Researcher: What surface does this 94-residue minibinder cover on its target, a bacterial D-alanyl-D-alanine dipeptidase?
The target sequence is MFYKWDCSLTKIQKEGYGDVTMKDTDLVLLDRIAPSILIEMRYATVYNFAKRALYPSLCCFLRKKVADKLFSVQAQLNKQGLGLKVYDGYRPHSVQKQLWEICPDPRFVADPKKGSKHSRGAAVDLTLVDRSGQELPMPTPFDTFTPQAHRHCQNLPADVLENRALLERAMEEQGFLPLPTEWWHFDDEEWESYPLVDLSFEALCALSCSS
The starting binder is MEEKIKELKKQIEFLYENIDKFSKEEIKKILAGILSLYRPIFEEVAKEYEESGNKEKLDLLLYLKAINQVISLVAIMDSKEEKKKFLEEFKKLK

Co-folded model of the target and the binder:
Amino acid sequence: MFYKWDCSLTKIQKEGYGDVTMKDTDLVLLDRIAPSILIEMRYATVYNFAKRALYPSLCCFLRKKVADKLFSVQAQLNKQGLGLKVYDGYRPHSVQKQLWEICPDPRFVADPKKGSKHSRGAAVDLTLVDRSGQELPMPTPFDTFTPQAHRHCQNLPADVLENRALLERAMEEQGFLPLPTEWWHFDDEEWESYPLVDLSFEALCALSCSS
Amino acid sequence: MEEKIKELKKQIEFLYENIDKFSKEEIKKILAGILSLYRPIFEEVAKEYEESGNKEKLDLLLYLKAINQVISLVAIMDSKEEKKKFLEEFKKLK
């Protein structure tokens, strides 16, 4: 039941794209802004550090302006025969609280009192893929909280260092800030302008289809 | 294009129907083959959509994207039983 496709396929097919009423601050489906970006929503599965499916669907939401920047990153990477795969985007604040209950360690989980940039719709976890959609080698798997995941780690194969640097440059060029401890995580540089949100994926899907 | 998508779907169906017969390494190879079929199709449809804004191309693009999510998630699952259950849910999309 956690691998439902209803939101991204059925509802988008019925409503279409190009709704000019979407504002930069709206939480929107990434598929509506950048349909060429691959998505592998790990928190809709047990294949994350918490080992729990915390999302009810495989949808990825982001602030529209953040998604627009990500489209630009994708377009630039495509010129090099590369692309993005997104592991996480908007995370309802109540889900952040659940993660904290599972792992109350600020080294790994943002304290809900401060909130996560994911819960602002202003952070993404992602990697690079090649033309076949295969992930490029990176320092660690996603959600692996070891010293190798830290951006200052240099004791890695040359191709891994190159891939990490390529992703970082591509993201920074479009106004994303790298998180020092997680090679996959980037904040939008304007993240402070977006409030914490606790809208459910069901509510966001309903709003996307009604528009 | 329709024939290429039919071939992609046949490969996914082949994996589903025969997954119990394959080793973990054989499943990895089959998934890699499915991905190598997938990406050129997706890129072509994405380009056609970007050029035309055609809603039918968009619908096809989003269908292909759902297939990729299936393939990516199946690739990381631990057991054949889990992979099989997930592939069965995918078939319910269409």

Modeller: It covers a patch made largely of loops, mixing hydrophobic side chains, charges and exposed backbone. The binder's third helix lies along target residues D31 to R42, its second reaches the loop around target R131, and its fourth meets target W5 and Y47. All structures and binding outcomes here are computer predictions, with nothing measured.

Researcher: The first mutant is E43→M + L58→F. Binder E43 grazes target R131, and binder L58 rests against target Y17 and P35. What happens?

Modeller: It underperforms badly in silico. No reliable bound arrangement emerges, so there are no new contacts to read. Losing an acid near an arginine could matter, as could the bulkier ring, but the two cannot be separated.

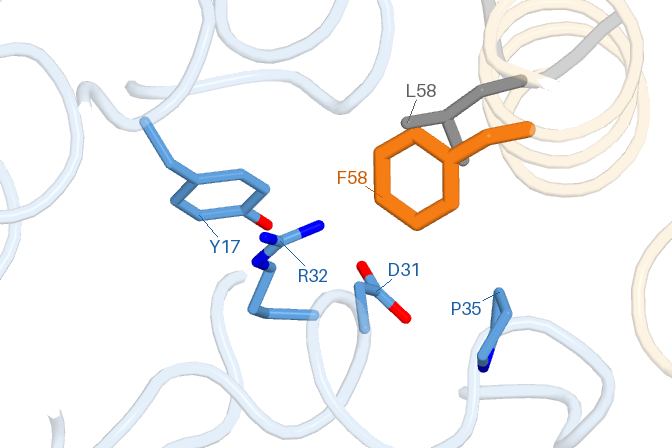
Binder edit L58→F beside target Y17, D31, R32 and P35, with the old side chain gray, the new one orange and target residues blue. In every panel, a dashed line is a polar contact in that particular model; the text follows the consensus of the predictions, so the two can differ.

Researcher: What about E50→Q + L58→F? Binder E50 has no lasting contact, and the leucine again starts on target Y17 and P35.

Modeller: The modelled interaction gets weaker. Q50 stays clear of the target, while F58 leaves target Y17 to lie on D31, R32 and P35. Binder Q69 gains a hydrogen bond to the backbone of target M41, but binder K65 loses one to A34, and packing on target L9 and I12 goes. The ring may seat the helix differently, at a net cost.

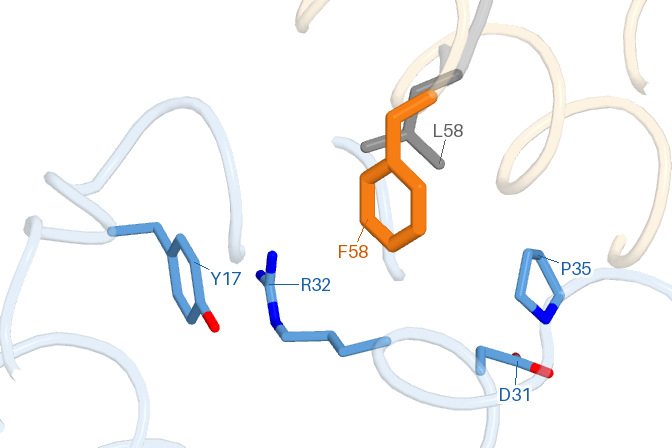
Binder edit L58→F with target Y17, D31, R32 and P35.

Researcher: Consider R39→F + L73→F. Binder R39 hydrogen-bonds to the backbone of target R131 and leans on R131 and S132. Binder L73 sits against target E40, T45 and L58.

Modeller: By the model, this mutant is far less likely to bind, and its placement is uncertain. Phenylalanine cannot make the arginine's hydrogen bond, and a rigid ring may crowd the leucine's site. Either could be responsible.

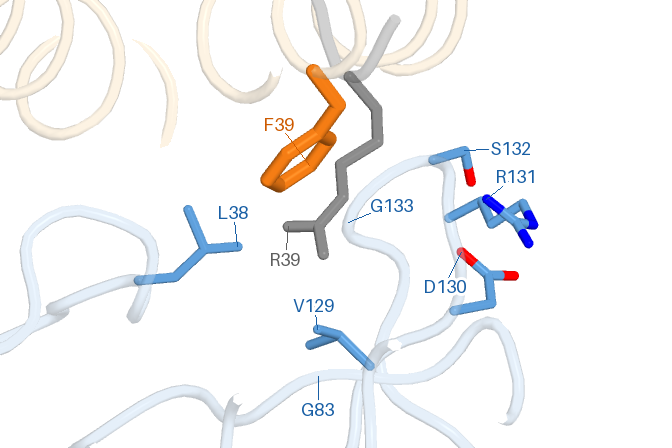
Binder edit R39→F with target L38 and the V129 to G133 stretch.

Researcher: And L73→I alone, starting from those same contacts with target E40, T45 and L58?

Modeller: It underperforms in silico. I73 keeps target T45 and L58 but loses E40. Binder Q69 also loses its hydrogen bond to the backbone of target L58, though binder E43 gains a salt bridge to R131. Isoleucine is as large as leucine but branches nearer the backbone, so shape probably matters here.

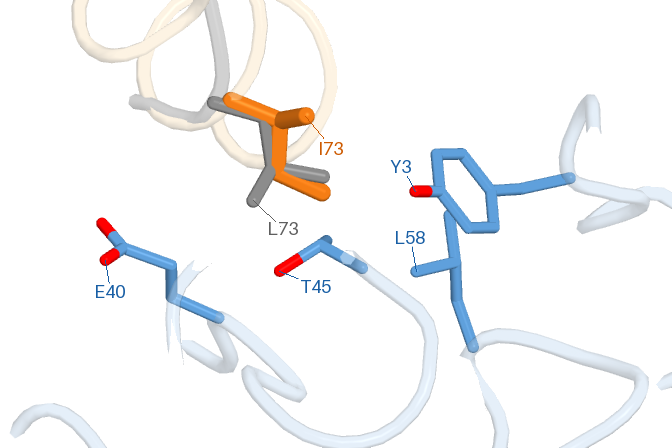
Binder edit L73→I with target Y3, E40, T45 and L58.

Researcher: How does E50→L + Q69→E fare? Binder E50 makes no stable contact. Binder Q69 touches target I39 and L58 and hydrogen-bonds to the backbone of the latter.

Modeller: The modelled interaction gets much weaker, with no dependable pose. Glutamate cannot donate a hydrogen bond as glutamine does, and it brings negative charge near target E40. That is a plausible cause, though the edit at 50 may contribute. The starting design is still the incumbent.

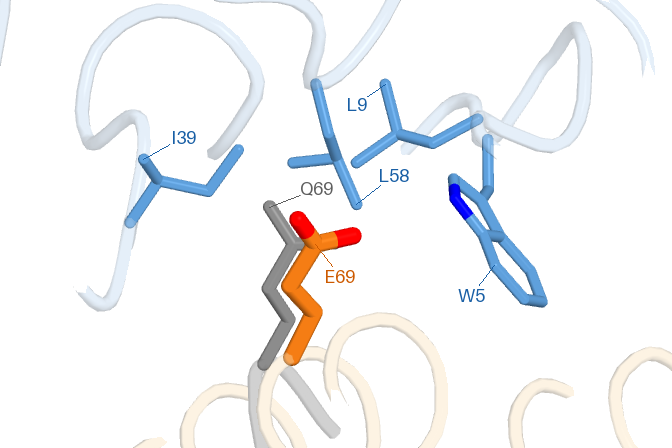
Binder edit Q69→E with target W5, L9, I39 and L58.

Researcher: Take L35→M + N68→Y. Binder L35 only brushes target S132, and binder N68 touches target L38.

Modeller: This mutant outperforms the incumbent in silico and replaces it. Y68 keeps target L38, lies against K85, and hydrogen-bonds to both K85 and the backbone of G133. M35 has no consistent partner. Binder E43 gains a salt bridge to target R131, while binder R39 loses its hydrogen bond there. Tyrosine seems to suit the site, with a ring for packing and a hydroxyl at long reach, but its share is not isolated.

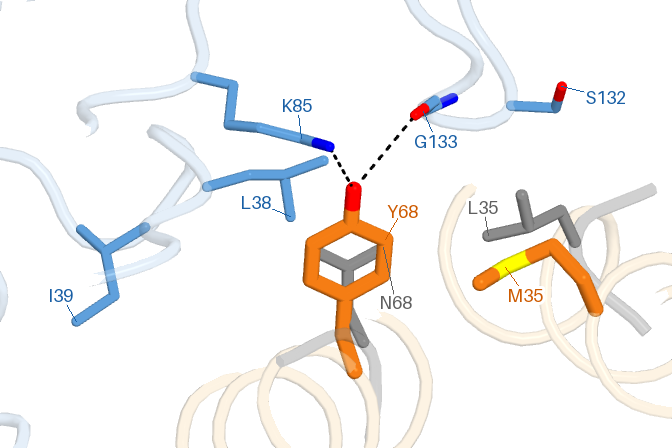
Binder edits N68→Y and L35→M with target L38, I39, K85, S132 and G133.

Researcher: What of K65→L + S72→A? Binder K65 forms a salt bridge with target D31, hydrogen-bonds to the backbone of P35 and I37, and touches P35 and L38. Binder S72 hydrogen-bonds to target E40.

Modeller: Binding becomes far less likely, by the model, which cannot settle where the binder sits. Neither new side chain can form a hydrogen bond, so the acids and backbone oxygens probably lose partners that would compensate for displaced water. How the cost divides is unknown.

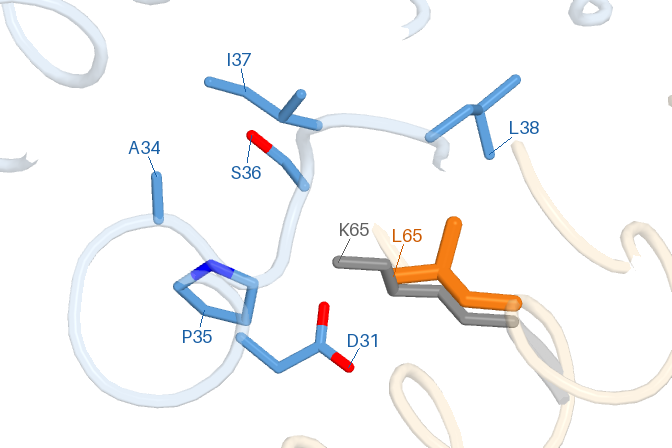
Binder edit K65→L, with the mutant laid onto the earlier design's pose, beside target D31 and A34 to L38.

Researcher: Now E50→Q + L58→F + F86→I. In the incumbent, binder E50 skims target N78, binder L58 lies on target Y17 and P35, and binder F86 touches target Y3.

Modeller: The modelled interaction gets stronger, and all three edits are kept. The binder shifts position. Q50 meets target P35, F58 covers target L29, D31 and R32, and I86 touches target F2 and Y47 while its backbone hydrogen-bonds to Y3. Binder R39 regains its hydrogen bond to target R131, as binder E43 loses its salt bridge.

The edits at 50 and 58 underperformed in silico on the starting design, so context matters. The smaller residue at 86, the earlier edits at 35 and 68, or both may allow a pose that suits the ring.

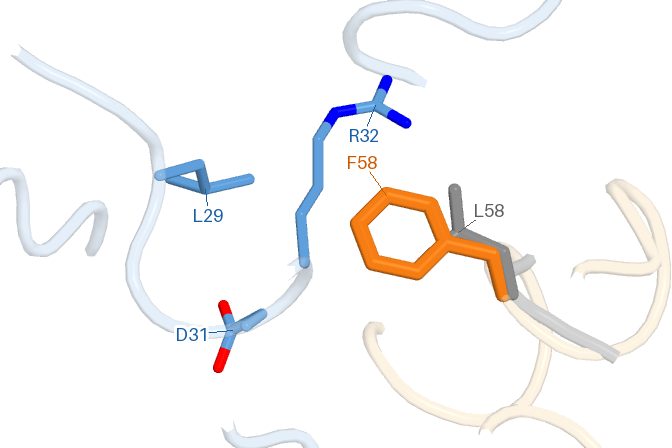
Binder edit L58→F, with the old binder laid onto the new pose, beside target L29, D31 and R32.

Researcher: What follows from L61→M + L62→F? Binder L61 rests on target P35, and binder L62 on target T10 and D31.

Modeller: In silico it underperforms by a wide margin. M61 still touches target P35, but F62 lies against target W5 and L58 instead. Binder F58 loses target R32, and binder V70 loses W5. The larger ring may need room elsewhere and disturb its neighbours, although the methionine cannot be cleared of a role.

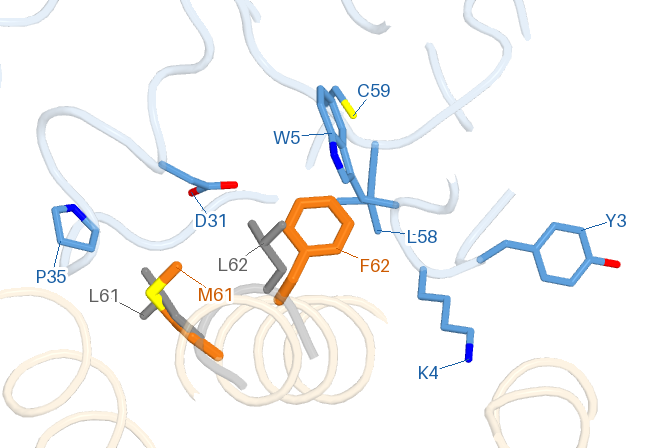
Binder edits L62→F and L61→M with target W5, D31, P35 and L58.

Researcher: Then Q69→S by itself? Binder Q69 now lies against target I39, E40 and L58, and hydrogen-bonds to the backbone of M41.

Modeller: By the model it is more likely to bind, and it becomes the incumbent. S69 hydrogen-bonds to the backbone of target I39. A short, neutral donor may fit this loop with less crowding and less flexibility to give up. That also agrees with the earlier result for the mutant carrying glutamate, which is long and charged.

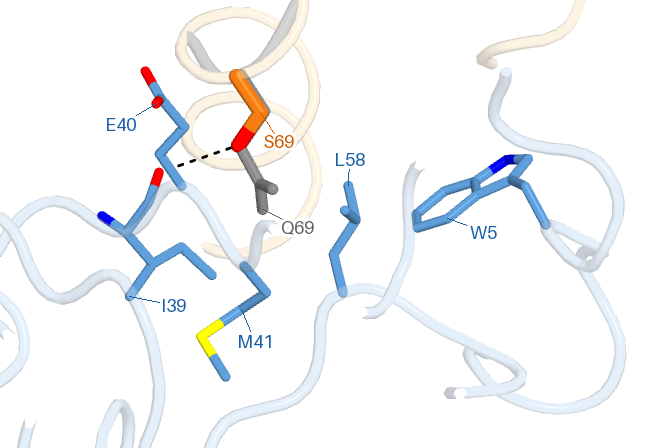
Binder edit Q69→S with target W5, I39, E40, M41 and L58.

Researcher: How about L62→T + I76→S? Binder L62 touches target D31, and binder I76 is just within reach of target R42.

Modeller: The mutant outperforms the incumbent in silico, so both edits carry forward. T62 and S76 only graze target D31 and R42, respectively. Binder R39 loses target S132, and binder E82 loses a hydrogen bond to target Y47. The contacts do not explain the gain. Small polar residues may simply be more comfortable than hydrophobic ones beside these charges.

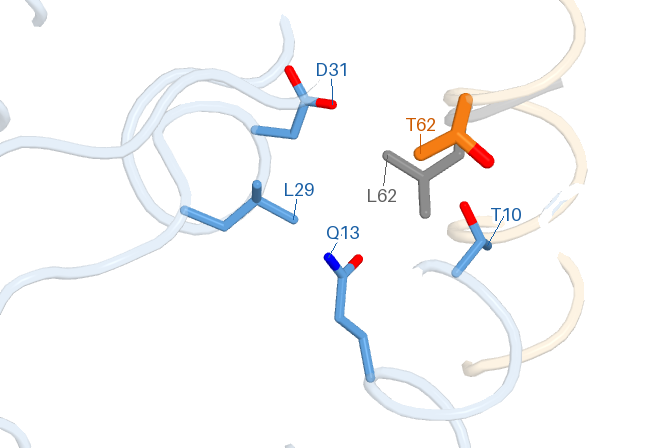
Binder edit L62→T with target T10, Q13, L29 and D31.

Researcher: Consider F58→A + L61→Y + Y68→R. Binder F58 covers target L29, D31 and R32, and binder L61 touches target P35. Binder Y68 lies on target L38, K85 and G133, hydrogen-bonding to the backbone of G133.

Modeller: The modelled interaction weakens sharply, and the binder moves. A58 has no lasting contact, Y61 takes over target L29 and D31, and R68 reaches target I39 and forms a salt bridge with D31. Binder F42 loses target S36 and L38. The new contacts apparently cannot make up for the lost aromatic packing, but no single edit can be blamed.

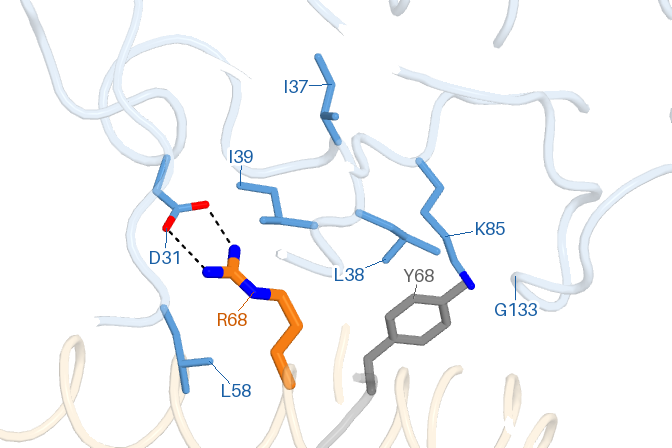
Binder edit Y68→R with target D31, L38, I39, K85 and G133.

Researcher: What does M35→I + V70→I do? Binder M35 now touches target G133, and binder V70 touches target F2.

Modeller: It is less likely to bind, by the model. I35 spreads over target S132, G133 and Q134, I70 stays on F2, and binder R39 regains S132. These contacts leave the decline unexplained, and show that touching more of the target need not mean a better fit.

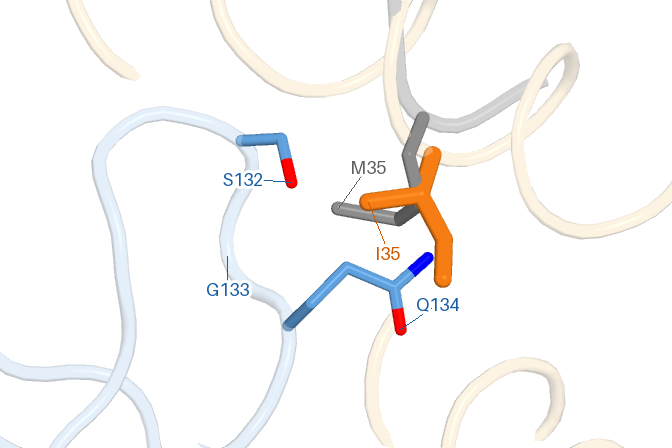
Binder edit M35→I with target S132, G133 and Q134.

Researcher: And R39→N + F42→L? Binder R39 leans on target R131, and binder F42 on target S36 and L38.

Modeller: This pair underperforms in silico. N39 touches target S132 and hydrogen-bonds to the backbone of R131 and S132, but L42 only skims target P35, S36 and L38. Binder K65 packs less against target D31, and binder Y68 against G133. Looser packing may outweigh the added hydrogen bonds.

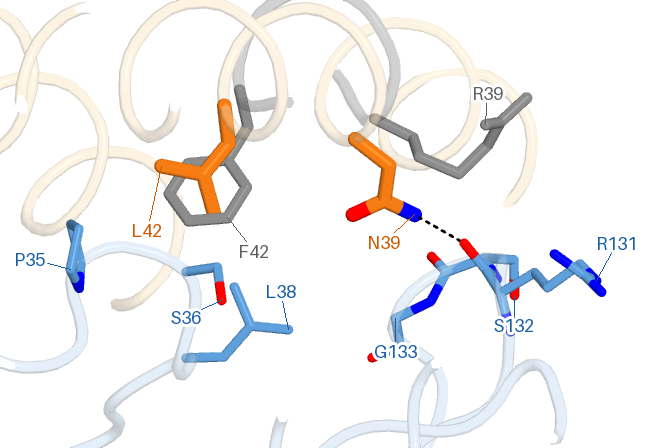
Binder edits R39→N and F42→L with target P35, S36, L38 and R131 to G133.

Researcher: What about K24→D? Binder K24, in the second helix, has no regular contact with the target.

Modeller: The modelled interaction is essentially unchanged, and the incumbent stays. D24 makes no regular contact either, so the charge reversal is probably too remote to matter.

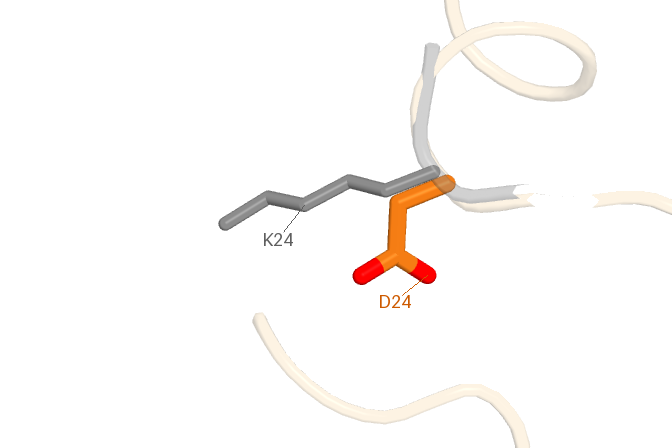
Binder edit K24→D, with no target residue close enough to draw.

Researcher: Which design is best overall?

Modeller: The incumbent, carrying L35→M + E50→Q + L58→F + L62→T + N68→Y + Q69→S + I76→S + F86→I. It far outperforms the start in silico, and its interface is predicted with confidence.
Its sequence is MEEKIKELKKQIEFLYENIDKFSKEEIKKILAGIMSLYRPIFEEVAKEYQESGNKEKFDLLTYLKAIYSVISLVASMDSKEEKKKILEEFKKLK

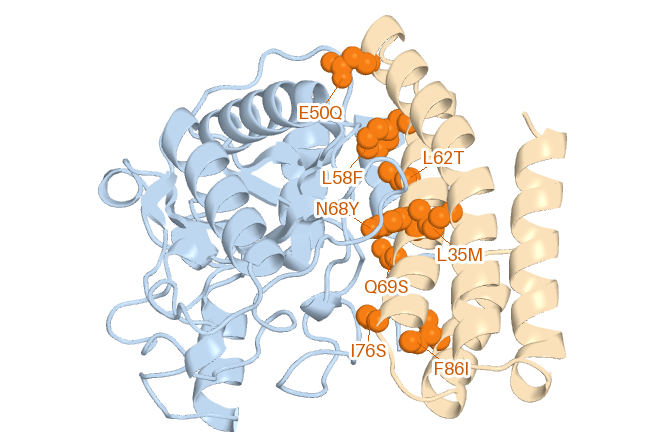
The final complex, with the target pale blue, the binder pale orange and side chains that differ from the start as orange spheres.

Researcher: So what does this target want from a binder?

Modeller: The predictions favor a helix with polar groups matched to the loop running from target D31 to E40. Binder K65 pairs with target D31 and the backbone of P35 and I37, a short serine at 69 bonds to the backbone of I39, and S72 bonds to target E40 and K85.

Around these, they favor aromatic packing: binder F42 on target S36 and L38, Y68 across target L38, K85 and G133, and, in this pose, F58 on target L29, D31 and R32. Leucines suit binder 61, on target P35, and 73, against target E40, R42 and Y47. Binder I86 also meets Y47, and small polar residues suit 62 and 76.

They disfavor isoleucine at binder 73. Less certainly, since these edits came with others, they disfavor hydrophobic replacements at 65 and 72, an acid at 69, rings at 62 or 73, and removing the rings at 42, 58 and 68.